# Editing an antibody against a HEPN domain-containing protein

The target is a HEPN domain-containing protein from unclassified Roseateles.

Target sequence: MSVSSRNLFTLARSLSTSTDEATLRAAISRAYYAAYHRCLDWERQLPRRGSDTGVHGVHACLISRLESPHRHCSPLQAQRSKAIGKQLREQRDRRTFADYSIHGHLPRQFVSAQLTSTADLLKQCDQSNGSPRSGKRRTR

Starting antibody Fv, with each chain numbered sequentially: VH: QVKLQQSGAEFVKAGASVKLSCKTSGYTFTDINIHWVKQSPGQGLEWIGEIDNGKGKTNYNQKFKGKATLTVDKSSSTAYMHLNSLTSEDSAVYYCTSMLNLRISWGQGTTVTVSS VL: DIELTQSPLSLPVSLGDQASISCTSSQSLQISEDLSLLHWYLQKPGQSPKLLIYTASNRASGVPDRFSGSGSGTDFTLKISRVEAADLGIYFCSQILQLPWTFGGGTKLEIK

A model of the two together, with the target as the first chain:
Amino acid sequence: MSVSSRNLFTLARSLSTSTDEATLRAAISRAYYAAYHRCLDWERQLPRRGSDTGVHGVHACLISRLESPHRHCSPLQAQRSKAIGKQLREQRDRRTFADYSIHGHLPRQFVSAQLTSTADLLKQCDQSNGSPRSGKRRTR
Amino acid sequence: QVKLQQSGAEFVKAGASVKLSCKTSGYTFTDINIHWVKQSPGQGLEWIGEIDNGKGKTNYNQKFKGKATLTVDKSSSTAYMHLNSLTSEDSAVYYCTSMLNLRISWGQGTTVTVSS
Amino acid sequence: DIELTQSPLSLPVSLGDQASISCTSSQSLQISEDLSLLHWYLQKPGQSPKLLIYTASNRASGVPDRFSGSGSGTDFTLKISRVEAADLGIYFCSQILQLPWTFGGGTKLEIK
Repeated sequence: MSVSSRNLFTLARSLSTSTDEATLRAAISRAYYAAYHRCLDWERQLPRRGSDTGVHGVHACLISRLESPHRHCSPLQAQRSKAIGKQLREQRDRRTFADYSIHGHLPRQFVSAQLTSTADLLKQCDQSNGSPRSGKRRTR
Repeated sequence: QVKLQQSGAEFVKAGASVKLSCKTSGYTFTDINIHWVKQSPGQGLEWIGEIDNGKGKTNYNQKFKGKATLTVDKSSSTAYMHLNSLTSEDSAVYYCTSMLNLRISWGQGTTVTVSS
Repeated sequence: DIELTQSPLSLPVSLGDQASISCTSSQSLQISEDLSLLHWYLQKPGQSPKLLIYTASNRASGVPDRFSGSGSGTDFTLKISRVEAADLGIYFCSQILQLPWTFGGGTKLEIK
């Protein structure tokens, strides 16, 4: 059994109708993981990974690579990679607050901001990178 | 992005009350919290309290309980702070603020001057 | 309440100098390996605070790269590599880990 990024986002939207703060914090977390996993898949379509030199942790590394695209990326690929990385960083920071700042008061706009940001990021990742033909990328 | 537009300067006598306003735009009003901050020369920056614009739930700094009352009017997308029983110690600049993406947006501030 | 202590309270400089401002928290502001909930602001006379650095090390939009923030946990530093006249004013740190939000006492950056 497996789940898609869209399944995680659907769960997040379902949880977001709650009045319970713990449930709303879970909604933010599920939406973030939908975005995170979709970005991992999107990154695989690039000709080369970006740089995560000196960075630790799978979330921070992905964000660093997206924000620092490889020079083999086309200008459009590089621009999109940087934009996606910046958005993912902001979503990761909201999720980190929601998951770990348990004594803090959750800002109300975090729920709506996260859901909107995740929807936008999933849409951006679904857009074509402009591959010229259905030939394979050059790989080895 | 949240935009916060505050009401104009207030010049009031000690013992009176004042109601400060904070009109919001650029985001769904009922989806945000508005925080209020006092800035005075002797005390610096002090958090007064917050209000959940959707539910009206408030949190107050203990120092300002009884002094400040936070309310909202959803129909005008405006948050209010009422300050009662004013003294010279209440003379300050008052900011409304809101947090989005772990960053705080500030209104332009409202100066309150209390004369004896 | 979380107390934030800034040092120095006054920092006289010549234009072009490096400036360094410290903020120390009474308890950790760190919520993950790379996220501490501390902000830096510059306030000029008659203006609202302007965000410079959020979450210890991230520059706000439009902030020059001569501004840098560092530190985690309880000890944080704001550095200005080459002070310009536009940088003069009062610098505050603040924390958003918990309510009440609290602020440092300020550091006045001024010409010698």

Every structure here is modelled, so read each effect on binding as a prediction rather than a measurement.

## Heavy-chain Y27->K + light-chain I31->L + light-chain D34->E

Do these edits favor or disfavor binding? They are predicted to do neither, so the starting design remains the current lead.

In CDR-H1, Y27 hydrogen-bonds to target S112 and the backbone of A113, whereas lysine finds no lasting partner. In CDR-L1, leucine keeps the contacts with target T96 and F97 and adds Y100 and S101. The longer glutamate preserves the salt bridge to target R92 and also reaches A60. Gains may offset losses, but this variant cannot separate them.

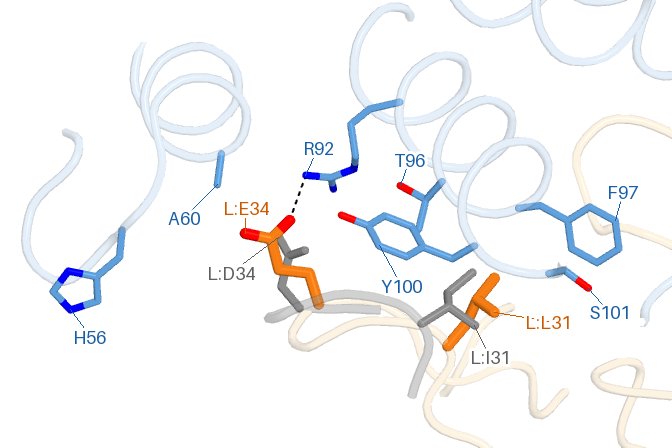
Light-chain I31->L + D34->E near target A60, R92, T96, F97, Y100 and S101, with old side chains gray, new ones orange and target residues blue. In every panel, a dashed line is a polar contact in that particular model; the text counts only contacts that most of the models share.

## Heavy-chain R103->N

Would this edit compromise the antibody's hold? Yes, the predicted hold is far weaker, and the edit is dropped.

R103 in CDR-H3 forms a salt bridge with target E90. Asparagine is shorter and uncharged, and the model cannot place this variant with confidence. Losing the charge pair is a plausible cause, though the uncertain structure cannot confirm it.

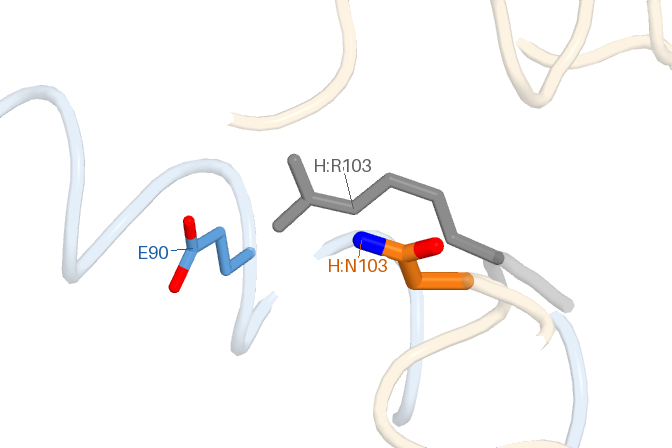
Heavy-chain R103->N beside target E90.

## Heavy-chain I32->L

Is this edit bad news for binding? No, predicted binding rises, and this variant becomes the current lead.

Both isomers rest against target Q109 from CDR-H1. The differences appear next door: heavy-chain D31 gains a hydrogen bond to target S112, and heavy-chain N33 gains one to the backbone of target R108. Moving the side-chain branch farther from the backbone may let the loop settle more comfortably.

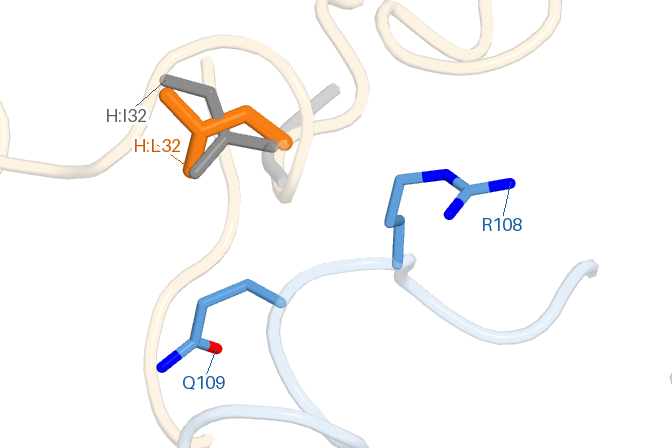
Heavy-chain I32->L with target R108 and Q109.

## Heavy-chain L102->F

Is binding worse or better with this edit? It is predicted to be much better, so phenylalanine joins L32 in the current lead.

In CDR-H3, leucine lies against target D93, F97 and F110. Phenylalanine keeps these contacts and adds R94. Its broad ring probably fills this partly aromatic site more completely. The backbone of heavy-chain N101 also gains a hydrogen bond to target Q109, while heavy-chain D31 loses its bond to S112.

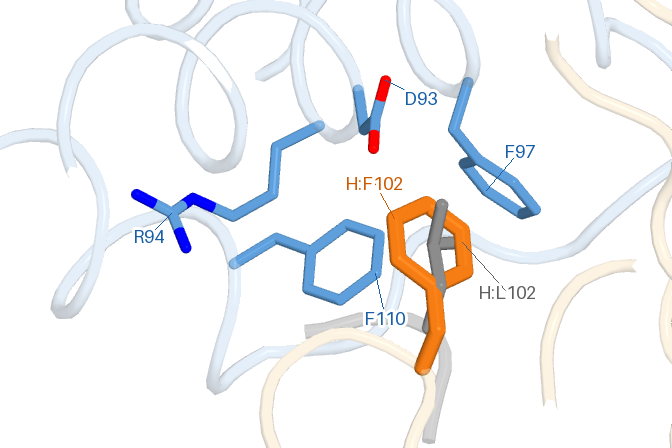
Heavy-chain L102->F among target D93, R94, F97 and F110.

## Heavy-chain D52->L

What is the verdict on this edit? It is unfavorable: modelled binding weakens, and the current lead stands.

D52 in CDR-H2 sits against target R108 and forms a salt bridge with it. Leucine loses both interactions and only grazes target H105. A purely hydrocarbon side chain may suit this polar spot poorly, but that does not establish that a negative charge is required.

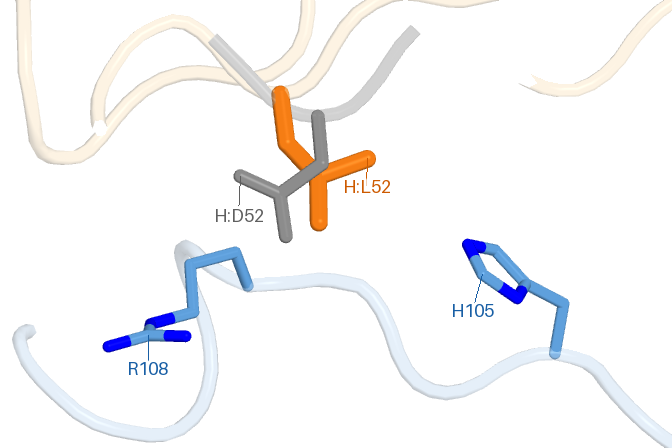
Heavy-chain D52->L near target H105 and R108.

## Heavy-chain D31->E + N101->S + F102->L

Does this combination favor or disfavor binding? It strongly disfavors predicted binding and is set aside.

D31 makes a backbone-to-backbone hydrogen bond with target Q109 and touches S112, while glutamate only brushes them. In CDR-H3, N101 hydrogen-bonds to target R94 and Q109, and the shorter serine loses those bonds. Leucine at 102 gives up the R94 contact. Nearby, heavy-chain L100 gains a backbone bond to R94 but leaves Q109. Undoing the helpful phenylalanine probably contributes, though the other edits may share the blame.

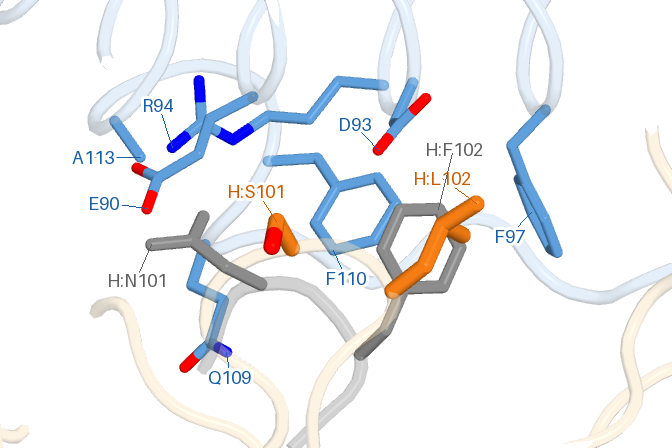
Heavy-chain F102->L + N101->S with target R94, F97, Q109 and F110.

## Light-chain L37->V

Would this edit loosen the hold on the target? Yes, it is expected to, so L37 stays.

This CDR-L1 leucine leans against target F97, which the shorter valine scarcely reaches. Other contacts shift: light-chain L97 meets F97 but loses its backbone bond to target S101, and CDR-H3 gains bonds to target E90 and Q109. These gains apparently cannot make up for the losses, suggesting that reach toward F97 matters.

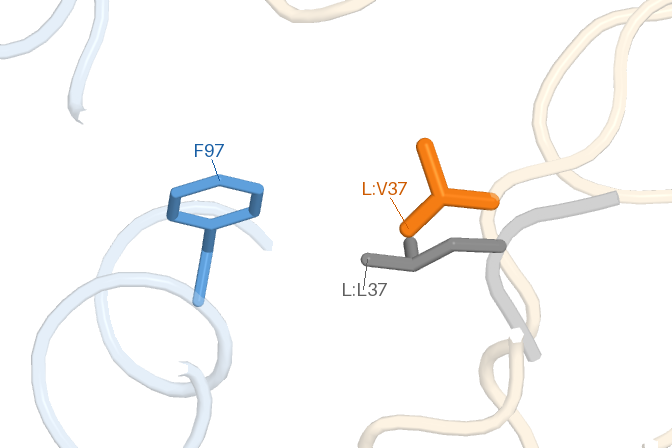
Light-chain L37->V beside target F97.

## Heavy-chain L32->W + N33->I + F102->I

Do these edits spell trouble for binding? Yes, predicted binding suffers, and none is kept.

Bulky tryptophan loses leucine's steady contact with target Q109. Isoleucine at 33 touches target H105 and P107, but its side chain cannot replace asparagine's hydrogen bond to the R108 backbone. Isoleucine at 102 keeps target D93, F97 and F110 but misses R94. Heavy-chain D31 gains contacts with R108, while heavy-chain D52 loses its salt bridge there. No single edit can be singled out.

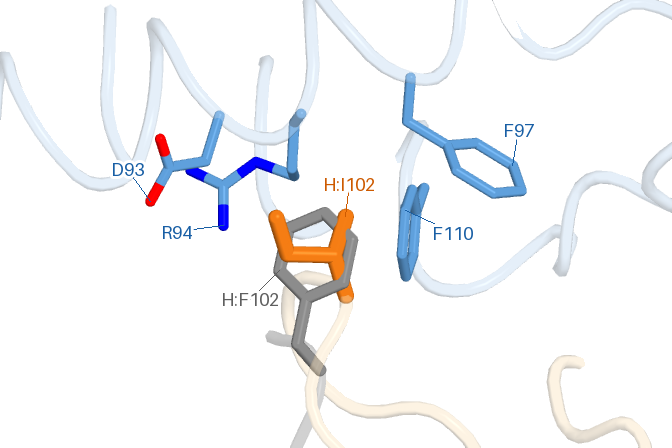
Heavy-chain F102->I among target D93, R94, F97 and F110.

## Heavy-chain L32->A + D52->F + L100->P

Is binding worse or better with this set? It is far worse in the model, so the current lead is unchanged.

L32 and the CDR-H3 residue L100 both press against target Q109, whereas alanine and proline make only glancing contact. Phenylalanine at 52 stays against target R108 without a salt bridge. Heavy-chain N101 also loses its backbone bond to Q109, perhaps because proline constrains the loop. Reduced support around Q109 is a reasonable explanation, though the edits are not isolated.

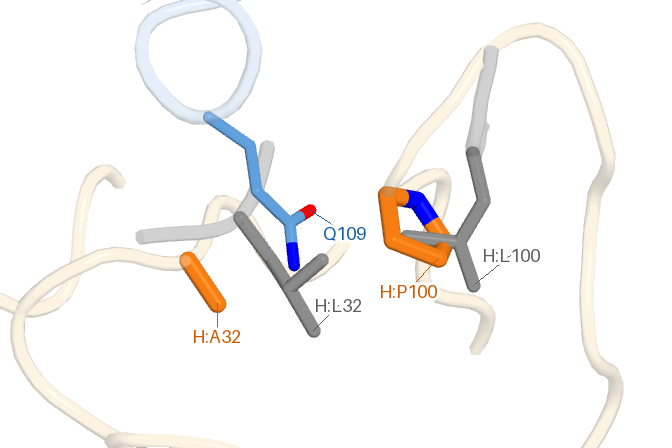
Heavy-chain L100->P + L32->A around target Q109.

## Heavy-chain D52->E

What is the verdict on this edit? Predicted binding shows no real change, and the current lead keeps aspartate.

Glutamate has the same charge, yet it forms no stable contact with target R108 or any other target residue. Meanwhile, heavy-chain D31 regains its bond to target S112. The salt bridge therefore looks dispensable, and its loss alone is unlikely to explain leucine's result here.

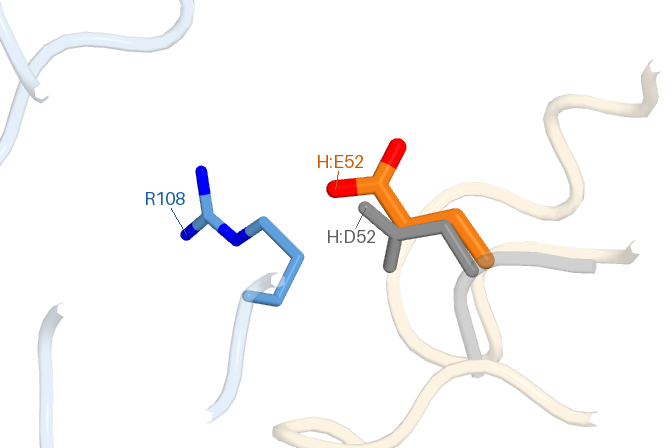
Heavy-chain D52->E near target R108.

## Light-chain L97->E

Does this edit favor or disfavor binding? It does neither in the prediction and is not carried forward.

L97 in CDR-L3 hydrogen-bonds to target S101 through its backbone. Glutamate bonds to the same residue through its side chain. Trading one polar link for another may leave little net gain.

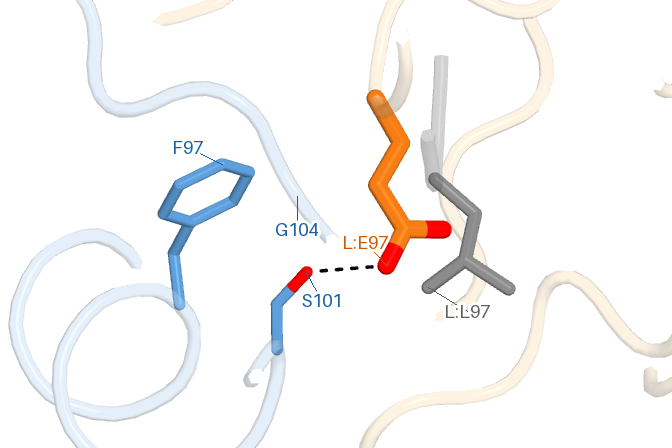
Light-chain L97->E with target F97, S101 and G104.

## Light-chain I31->F

Would this edit compromise the hold? Yes, the computed hold weakens greatly, so isoleucine stays.

Isoleucine touches target T96 and F97, while phenylalanine retains only F97. Light-chain L35 also loses T96, and light-chain L97 loses its bond to target S101. The rigid ring may be too bulky here, disturbing its neighbors. An aromatic target residue nearby does not guarantee room for another ring.

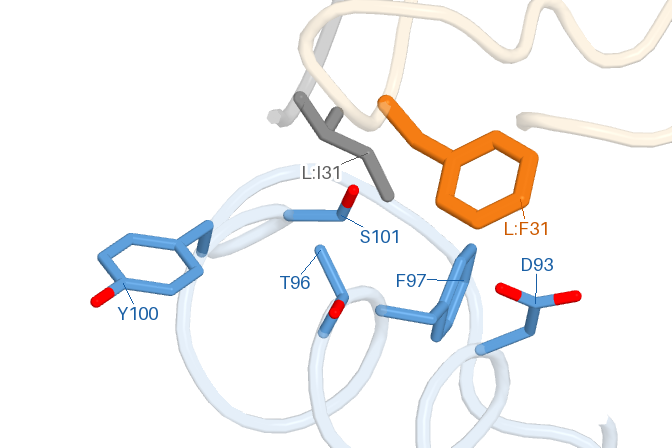
Light-chain I31->F near target T96, F97, Y100 and S101.

## Heavy-chain D52->Y + heavy-chain L100->I + light-chain I31->L

Is this combination bad news for binding? No, predicted binding improves, and all three edits enter the current lead.

Tyrosine gives up the salt bridge but stays against target R108; aromatic rings often pair well with arginine. Isoleucine at 100 preserves the contact with target Q109. Light-chain L31 keeps target F97 and exchanges T96 for Y100 and S101. The hydrogen bond to target S112 passes from heavy-chain Y27 to D31. Credit belongs to the combination, since none of these edits is tested alone.

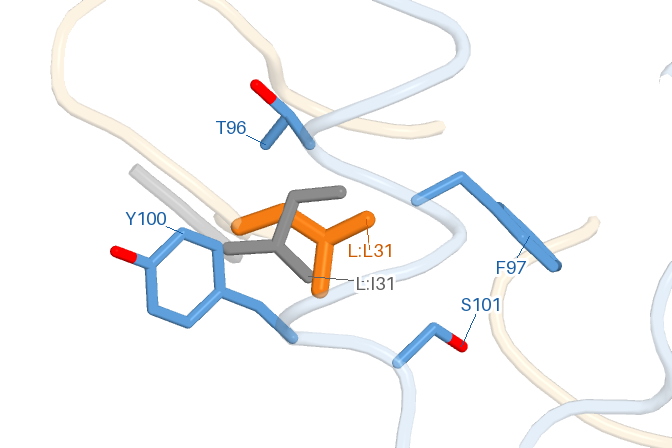
Light-chain I31->L with target T96, F97, Y100 and S101.

## Light-chain L99->M

Is binding worse or better with this edit? Neither, according to the model, so leucine is retained.

Both side chains lie against target H105 from CDR-L3. Methionine is more flexible but similarly hydrophobic, and it finds no additional partner.

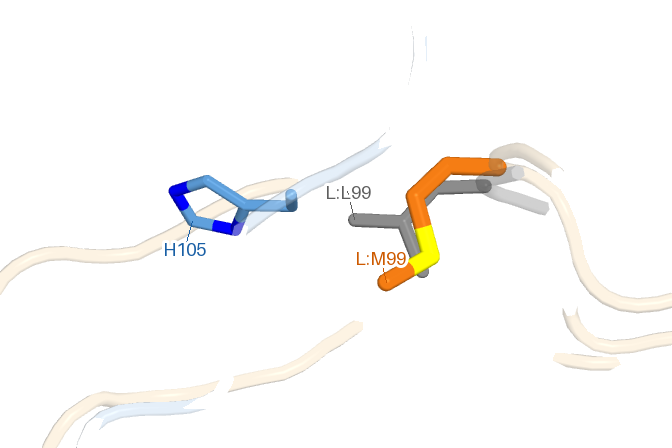
Light-chain L99->M beside target H105.

## Heavy-chain D31->E

What is the verdict on this edit? Expected binding is about the same, and the current lead stands.

Both acidic residues bond to the backbone of target Q109 through their own backbone and hydrogen-bond to target S112. This tolerance suggests that N101->S and F102->L mattered more in the earlier combination, although the surrounding sequence now differs.

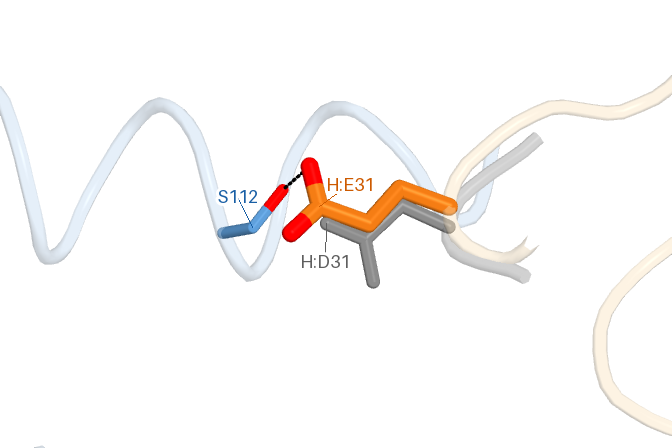
Heavy-chain D31->E beside target S112.

## The best design

The best design carries heavy-chain I32->L + D52->Y + L100->I + L102->F and light-chain I31->L. It is predicted to bind far better than the start, with a confidently modelled interface.

Its sequence is: VH: QVKLQQSGAEFVKAGASVKLSCKTSGYTFTDLNIHWVKQSPGQGLEWIGEIYNGKGKTNYNQKFKGKATLTVDKSSSTAYMHLNSLTSEDSAVYYCTSMINFRISWGQGTTVTVSS VL: DIELTQSPLSLPVSLGDQASISCTSSQSLQLSEDLSLLHWYLQKPGQSPKLLIYTASNRASGVPDRFSGSGSGTDFTLKISRVEAADLGIYFCSQILQLPWTFGGGTKLEIK

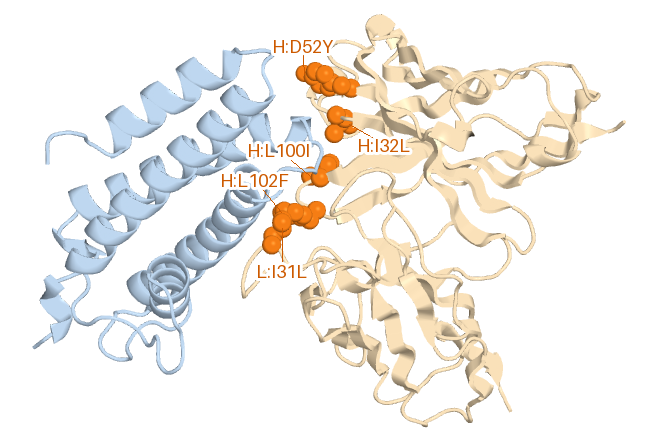
The whole final complex, with the target pale blue, the antibody pale orange and side chains that differ from the start as orange spheres.

## What this target wants

The predictions most clearly favor phenylalanine at heavy-chain 102, against target D93, R94, F97 and F110. Around target Q109, they favor leucine at heavy-chain 32, leucine or isoleucine at 100, and a hydrogen-bonding asparagine at 101. Heavy-chain 31 accepts either acidic residue. At target R108, the best design uses heavy-chain N33 to bond to the backbone and Y52 for contact, with no salt bridge needed.

On the light chain, the predictions favor medium-sized aliphatic side chains at 31 and 37 beside target F97. Position 34 keeps an acidic partner for target R92 throughout, and 99 accepts leucine or methionine against target H105.

The models argue against phenylalanine at light-chain 31, valine at light-chain 37, leucine at heavy-chain 52, and combinations that strip contacts from target Q109. They also favor keeping heavy-chain R103: asparagine there fares far worse, even though the salt bridge to target E90 is not among the best design's modelled contacts.